# Changes to a nanobody against putative glutaredoxin.1

The target was putative glutaredoxin.1 from Actinomycetes.

Target sequence: MQGTVTMYSTTWCGYCRRLKSQMDREGIAYNEINIEQDPESAAFVEKVNNGNQTVPTVLITPHGGGEDVVMTNPSLMQVRQALAG

Starting nanobody, numbered sequentially along the chain: EVQLVESGGGLVQPGGSLRLSCAASRFNLSDLNTYWVRQAPGKGLEWVSEISSRGGTTKYPDSVKGRFTISRDNAKNTLYLQMNSLRPEDTAVYYCAALALLYETPDNRIFRFYRGQGTLVTVSS

Computed backbone of the complex, before any changes:
């Protein structure tokens, strides 16, 4: 189970920290974008969250040829399932 | 499987114009809201236009409003982006995209995010 995980976050986000800890324990690598410092990424997050800057928002690109998935406030299981394709 | 294939990118001088195309297969563009998004080097995704599934509503962020026009030809199942008055900051890989809702609760949403390989637009003198 492999893929690229991009997590849109803020430094103060408790749910983001929890999900990162879970991914770290499972050996799941991720890229993190702090939307407070990237207005274009904040706008993307707003687009998928009905105008709200809801974090964590996760974009997953499976390496096995699966289609990309965007998730808001996902569980670790949802992240793993999306990476599986 | 769903495929989106972008074309029409290239090198253009500031102030110039380009028209991007996106051919869709294995789904009808009229079934989903569709988008153009772009990604400049080292940056996240930025949406730059949206057209509703019925085609009656188009939306643009302030950064491109008045310069970019999204359109759709249902007979050809093709999405277009007309880009005018191009600036160096428009340099990016452009993707056509569609989001399909797979799952929703008040606290959690999952979308399938369809996009192609993208087409590079470089605006430089």
């Amino acid at each position: 189970m492999q893929g690229t995980v991009t997590m849109y976050s803020t430094t103060w986000c408790g749910y983001c920290r929890r999900l990162k800890s879970q991914m770290d324990r499972e050996g799941i690598a991720y890229n993190e974008i702090n939307i407070e410092q990237d207005p274009e990424s904040a706008a993307f997050v707003e687009k998928v969250n009905n105008g709200n800057q809801t974090v964590p928002t996760v974009l997953i690109t499976p390496h096995g040829g699966g289609e990309d998935v965007v998730m808001t406030n996902p569980s670790l299981m949802q992240v793993r399932q999306a990476l599986a394709g | 499987e769903v495929q989106l294939v972008e074309s029409g990118g290239g090198l253009v001088q500031p102030g110039g114009s380009l028209r991007l195309s996106c051919a869709a297969s294995r789904f009808n563009l009229s079934d989903l809201n569709t988008y153009w998004v772009r990604q400049a080097p080292g940056k996240g995704l930025e949406w730059v236009s949206e057209i509703s599934s019925r085609g009656g509503t188009t939306k643009y962020p302030d950064s491109v409003k008045g310069r970019f026009t999204i359109s759709r030809d249902n007979a050809k199942n093709t999405l277009y982006l007309q880009m005018n008055s191009l600036r160096p900051e428009d340099t990016a890989v452009y993707y056509c995209a569609a989001l399909a809702l797979l799952y929703e609760t008040p606290d959690n949403r999952i979308f399938r995010f369809y996009r192609g390989q993208g087409t590079l637009v470089t605006v430089s003198s």

All structures were computed, and every outcome is a prediction from a modelled interface rather than a measurement.

## Step 1: D107E and R109G

Two CDR3 residues of the starting design, the first reference, were changed. The D107 backbone had hydrogen-bonded to target N73, and R109 to target N50, T72 and the V48 backbone. The variant scored far below the reference and could not be placed reliably. Glycine may have loosened the loop, although its effect was not isolated.

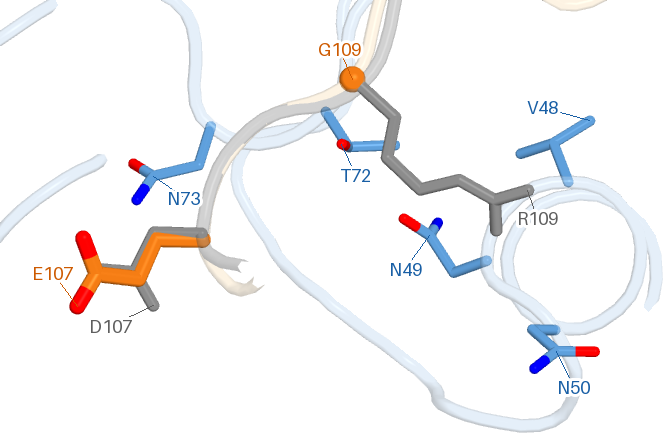
R109G and D107E are shown with old side chains in gray, new in orange, and target V48, N49, N50, T72 and N73 in blue. The close-ups each come from a single predicted structure, whose polar contacts are dashed; the discussion ignores those that don't recur across predictions.

## Step 2: R109Y and Y114W

Tyrosine replaced R109 beside target V48, N50 and T72, and tryptophan replaced CDR3 residue Y114, which had rested against target E67. This pair scored far below the reference. No dependable complex emerged, perhaps because one or both rings were difficult to accommodate.

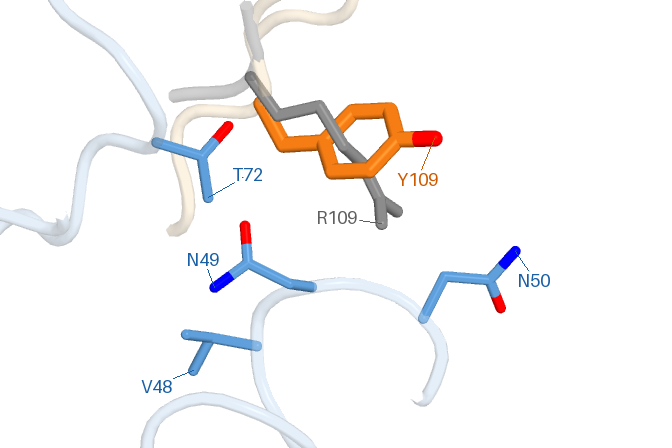
R109Y is shown with target V48, N49, N50 and T72.

## Step 3: R109T and F111L

The hydrogen-bonding R109 became threonine, and CDR3 residue F111, whose backbone paired with target V70, became leucine. The result scored about level with the reference, which was retained. T109 kept only its backbone pairing with target T72, while L111 kept its own pairing and added packing against target V48. That hydrophobic contact may have offset the lost hydrogen bonds.

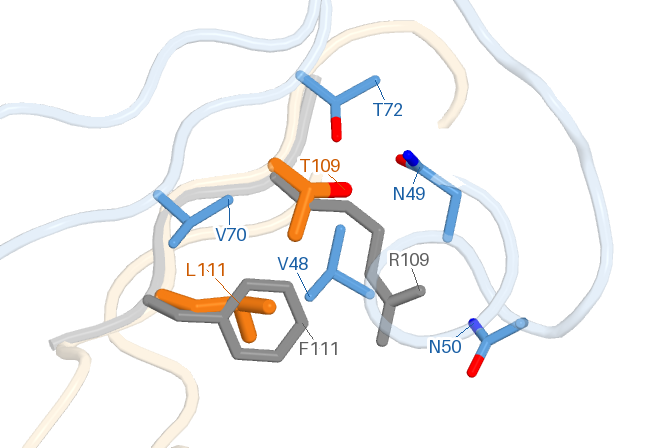
R109T and F111L appear beside target V48, N49, N50, V70 and T72.

## Step 4: R109D and Y114R

R109D reversed the charge beside target V48 and N50, and Y114R replaced the ring that touched target E67. The design scored far below the reference, with no trustworthy binding geometry. Aspartate cannot donate arginine's side-chain hydrogen bonds and may have been poorly suited to nearby backbone oxygens, but either change could have been responsible.

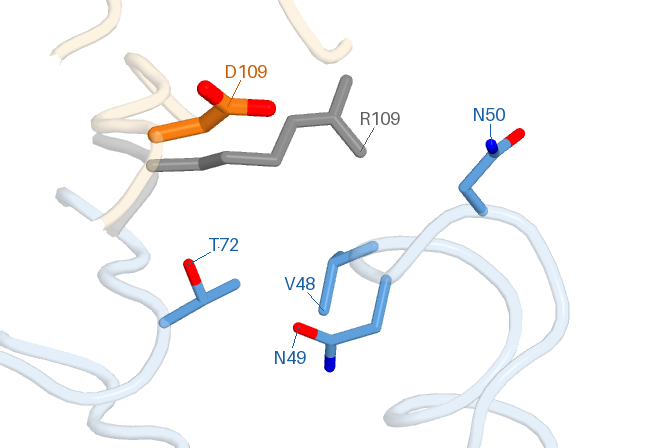
R109D is drawn with target V48, N49, N50 and T72.

## Step 5: D107Y and F111V

Binder D107 and F111 had made backbone hydrogen bonds to target N73 and V70, respectively. With tyrosine and valine in their places, the design scored above the reference and replaced it.

Both bonds persisted, and binder F113 gained packing against target F44. Binder R109 lost hydrogen bonds to target N50 and T72, and I110 lost contact with target Q78. Valine favors extended backbones and may have suited pairing with the target strand, though the tyrosine could also have contributed.

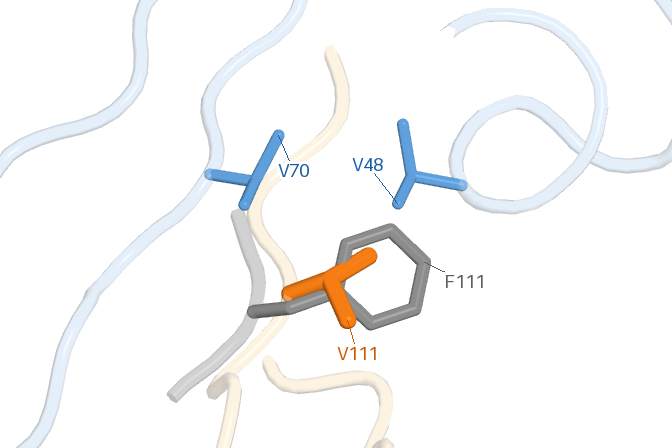
F111V is shown beside target V48 and V70.

## Step 6: E50A and V111W

E50A removed a CDR2 carboxylate that had formed a salt bridge with target K47, and V111W enlarged the residue paired with target V70. The combination scored far below the reference, and its placement was uncertain. Loss of the charge pair and crowding at the strand were both plausible causes.

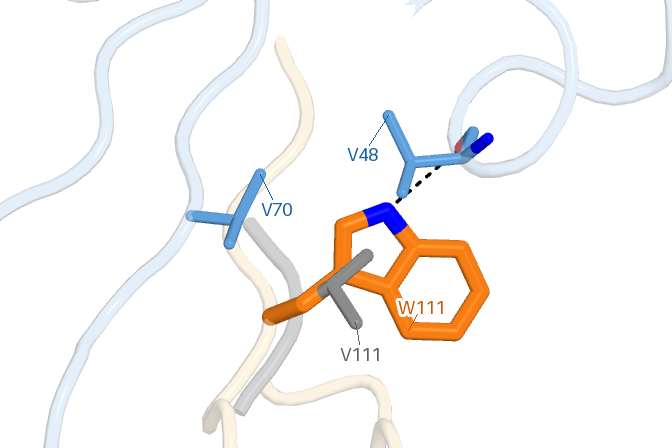
V111W appears with target V48 and V70.

## Step 7: Y35R and I110E

In CDR1, Y35 had lain against target K47, while I110 in CDR3 had touched target M71. The variant with both residues charged scored far below the reference. It gave no reliable complex, but arginine near a lysine and glutamate against a nonpolar methionine were both likely mismatches.

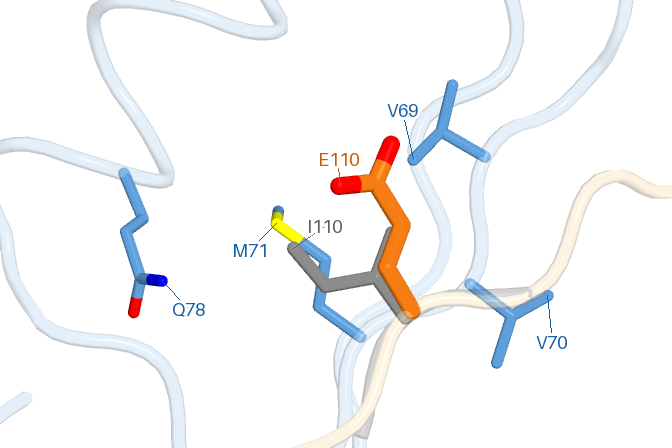
I110E is drawn with target V69, V70, M71 and Q78.

## Step 8: Y107N and F113N

Asparagine replaced both Y107, backbone-bonded to target N73, and CDR3 residue F113, which had packed against target F44, D68 and V70. The design scored below the reference. Both positions kept their backbone bonds, but N113 touched only target D68. Binder V111 gained packing against target V70, while framework L45 lost target F44. A small polar residue at 113 probably covered this hydrophobic patch poorly.

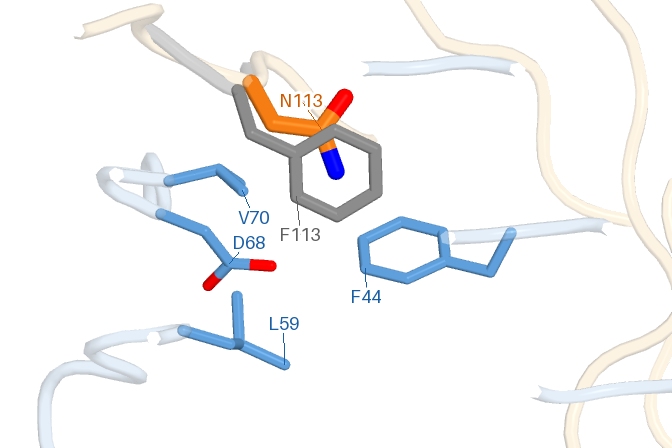
F113N is shown with target F44, L59, D68 and V70.

## Step 9: N108Q and F113E

N108Q lengthened a CDR3 residue that had hydrogen-bonded to target Q78 and the backbone of T72 and N73. F113E replaced the ring lying on target F44, D68 and V70. Together they scored far below the reference, without a credible docked arrangement. A carboxylate between hydrophobic residues and acidic target D68 seemed the likelier cause.

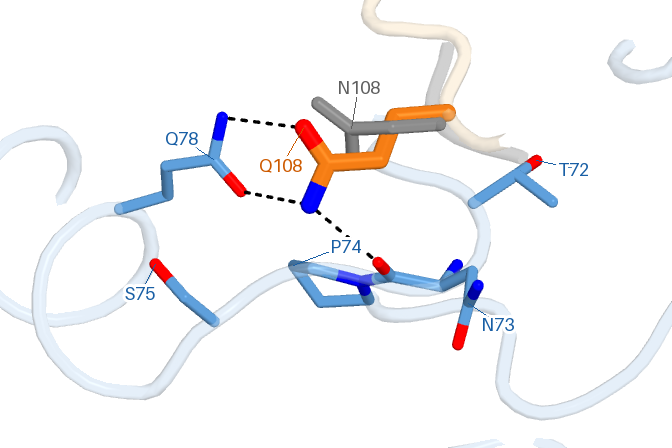
N108Q appears beside target T72, N73, P74, S75 and Q78.

## Step 10: N108L and Y114N

Leucine replaced the N108 amide that bonded to target T72, N73 and Q78, and asparagine replaced Y114 against target E67. This variant scored below the reference. L108 merely packed against target Q78, whereas N114 kept its contact with target E67 and added a hydrogen bond. The bonds lost at 108 probably outweighed that gain.

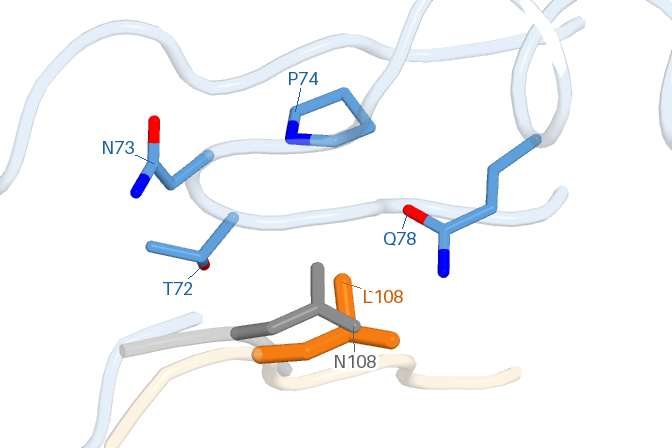
N108L is drawn with target T72, N73, P74 and Q78.

## Step 11: Y103R and F113Y

Y103R altered a CDR3 residue that only grazed target Q78, and F113Y added a hydroxyl to the ring contacting target F44, D68 and V70. The pair scored below the reference. R103 stayed peripheral, and Y113 retained only target D68. Framework L45 and E46 lost contact with target F44 and E40, respectively, suggesting that the hydroxyl fitted the nonpolar patch poorly and shifted the binder.

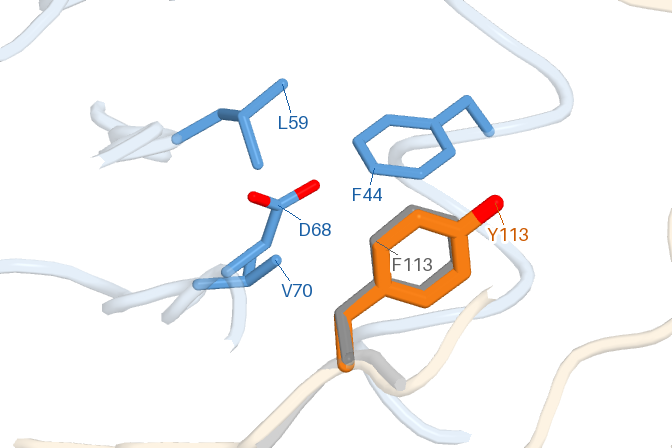
F113Y is shown beside target F44, L59, D68 and V70.

## Step 12: N108Q and F113M

Glutamine again replaced N108, the partner of target T72, N73 and Q78, while methionine replaced F113 against target F44, D68 and V70. The design scored above the reference, and both changes were carried forward.

Q108 bonded to target Q78 and the N73 backbone. M113 lost target V70 but kept F44 and D68, perhaps because its flexible, nonpolar chain adapted to the patch. This design differed from that of step 9 only at 113, which tied the earlier drop to glutamate.

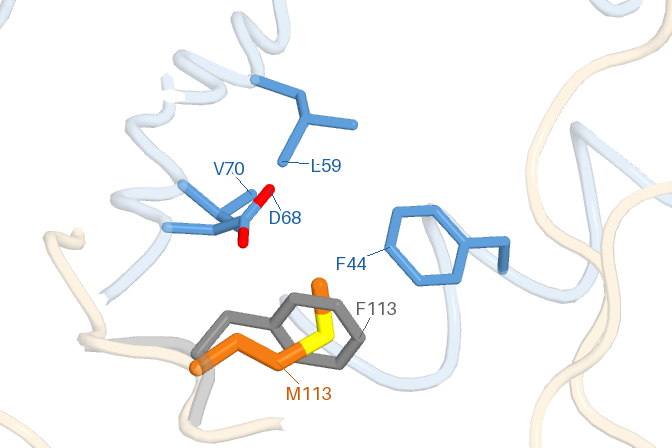
F113M appears with target F44, L59, D68 and V70.

## Step 13: R109T and I110W

R109, which now lay along target N49, N50 and T72 and bonded to the V48 backbone, became threonine. I110, against target M71, became tryptophan. The result scored below the reference. T109 retained only backbone bonds to target T72, and W110 touched both target M71 and Q78. The larger ring apparently did not compensate for the contacts lost at 109.

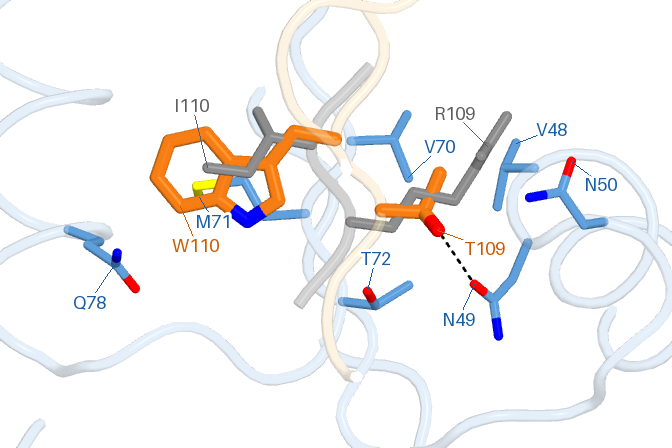
R109T and I110W are drawn with target V48, N49, N50, V70, M71, T72 and Q78.

## Step 14: V111F and M113L

Phenylalanine returned in place of V111, opposite target V70, and leucine replaced M113 against target F44 and D68. These changes scored below the reference. F111 reached target V48, but L113 missed target F44, and, among other shifts, binder R112 lost a salt bridge with target E67. Hydrophobicity alone may therefore have been insufficient at 113.

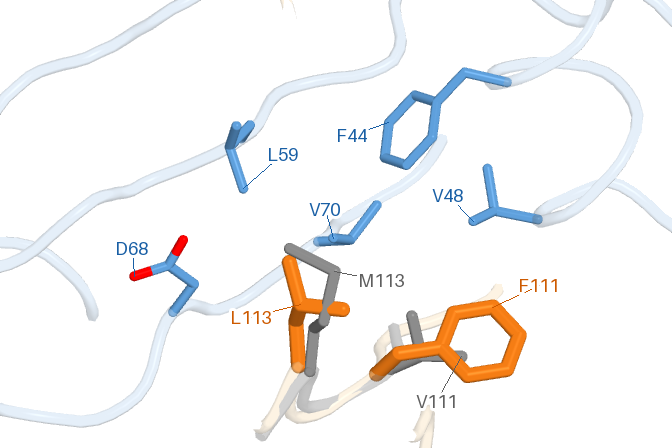
M113L and V111F are shown with target F44, V48, L59, D68 and V70.

## Step 15: Y107D and M113K

Y107D restored aspartate at the backbone contact with target N73, and M113K put a charge where methionine had touched target F44 and D68. The variant scored far below the reference and had no well-defined position on the target. Burying lysine against target F44 may have cost more than any attraction to D68 returned.

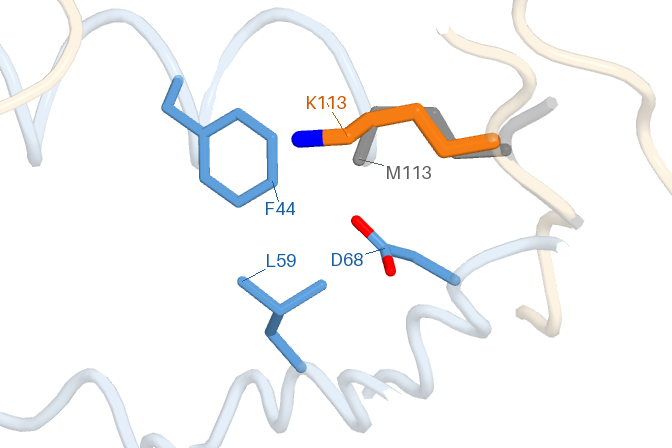
M113K appears beside target F44, L59 and D68.

## Step 16: Y103E and V111F

Y103, which had no consistent target contact, became glutamate, and V111, paired with target V70, became phenylalanine. The design scored below the reference. F111 packed against target V48 and V70, but binder L45 and M113 both lost target F44, and binder E46 approached the like-charged target D38. The ring may have gained local contact at the expense of the wider fit.

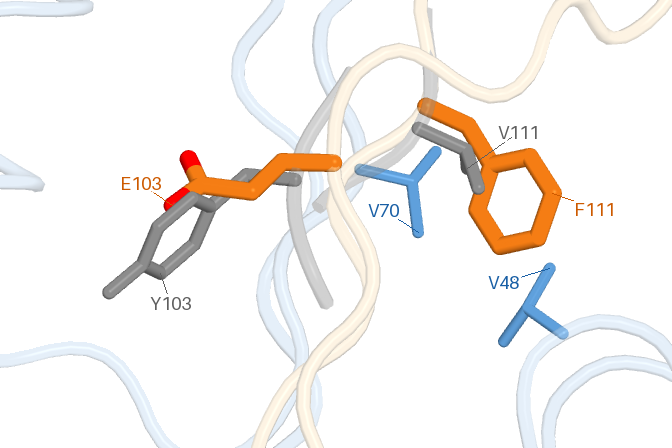
V111F and Y103E are drawn with target V48 and V70.

## Step 17: R109T and V111M

Threonine replaced R109 along target V48, N49, N50 and T72, and methionine replaced V111 opposite target V70. This combination scored below the reference. Both new residues made only backbone bonds, and binder L99 lost target V48, although Q108 gained a bond to target T72. Methionine seemingly offered nothing to replace arginine's contacts.

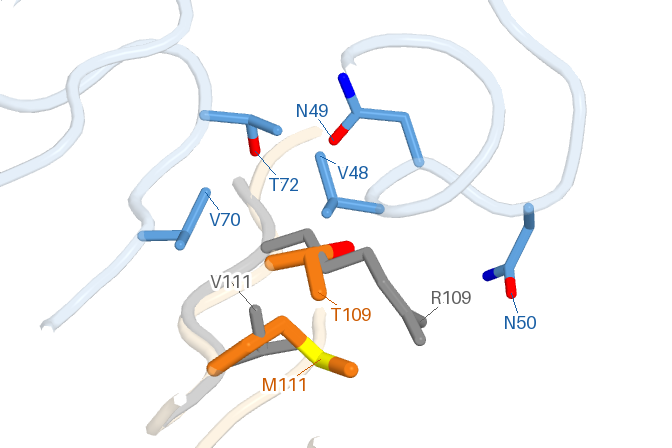
R109T and V111M are shown with target V48, N49, N50, V70 and T72.

## Step 18: T34N and R109I

T34N altered a CDR1 residue without a stable target contact, and R109I replaced the arginine beside target V48, N49, N50 and T72. The variant scored above the reference and succeeded it.

I109 lost the bond to target V48 but kept packing against N49 and N50 and its backbone bonds to T72. Binder E104 and Q108 gained hydrogen bonds to target N50 and T72, respectively. Isoleucine may have combined a strand-favoring shape with packing that threonine lacked. N34 still made no stable contact, so any contribution from it was unexplained.

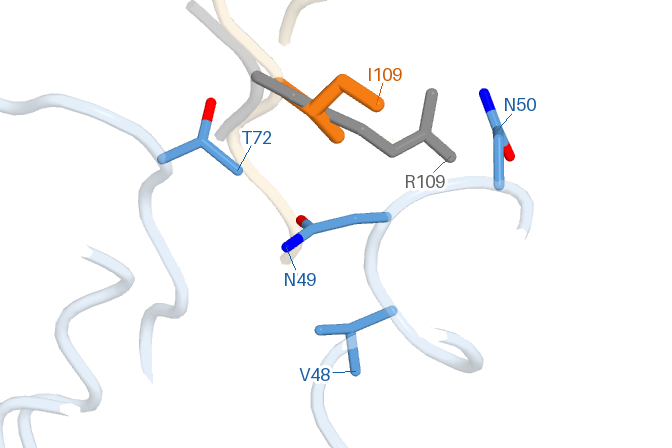
R109I appears with target V48, N49, N50 and T72.

## Final design: T34N, D107Y, N108Q, R109I, F111V and F113M

The step 18 design was the best overall and scored far above the start. Its interface was predicted with moderate confidence.

Final sequence: EVQLVESGGGLVQPGGSLRLSCAASRFNLSDLNNYWVRQAPGKGLEWVSEISSRGGTTKYPDSVKGRFTISRDNAKNTLYLQMNSLRPEDTAVYYCAALALLYETPYQIIVRMYRGQGTLVTVSS

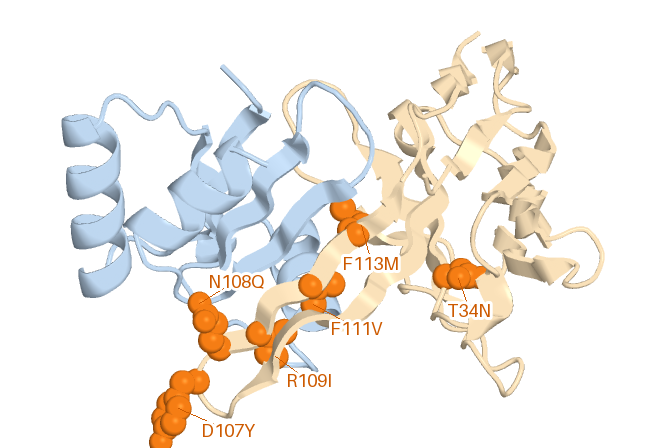
The final complex is shown with the target in pale blue, the binder in pale orange and the changed side chains as orange spheres.

## What the predictions favored

The predictions favored an extended CDR3, with the backbones of binder residues 109, 111 and 113 paired with target T72, V70 and D68. Because changes came in pairs, most side-chain preferences were inferred. Position 108 suited an amide able to bond to target Q78 and nearby backbone. Position 109 suited isoleucine or arginine lying along target N49 and N50, and 111 suited compact valine. At 113, the preferred residues were methionine and phenylalanine, both nonpolar and able to reach target F44.

The best model also kept I110 against target M71 and Y114 against target E67. Salt bridges joined binder E50, R112 and R115 to target K47, E67 and D68, respectively, while binder Y35, L45 and W47 covered the target helix bearing A43, F44 and K47.

The predictions argued against charged or polar residues at 113, and against leucine there or at 108. Designs with glycine, aspartate or tyrosine at 109, or with large rings in place of V111, also fared poorly, as did those that introduced charges at 35 and 110 or removed the E50 salt bridge.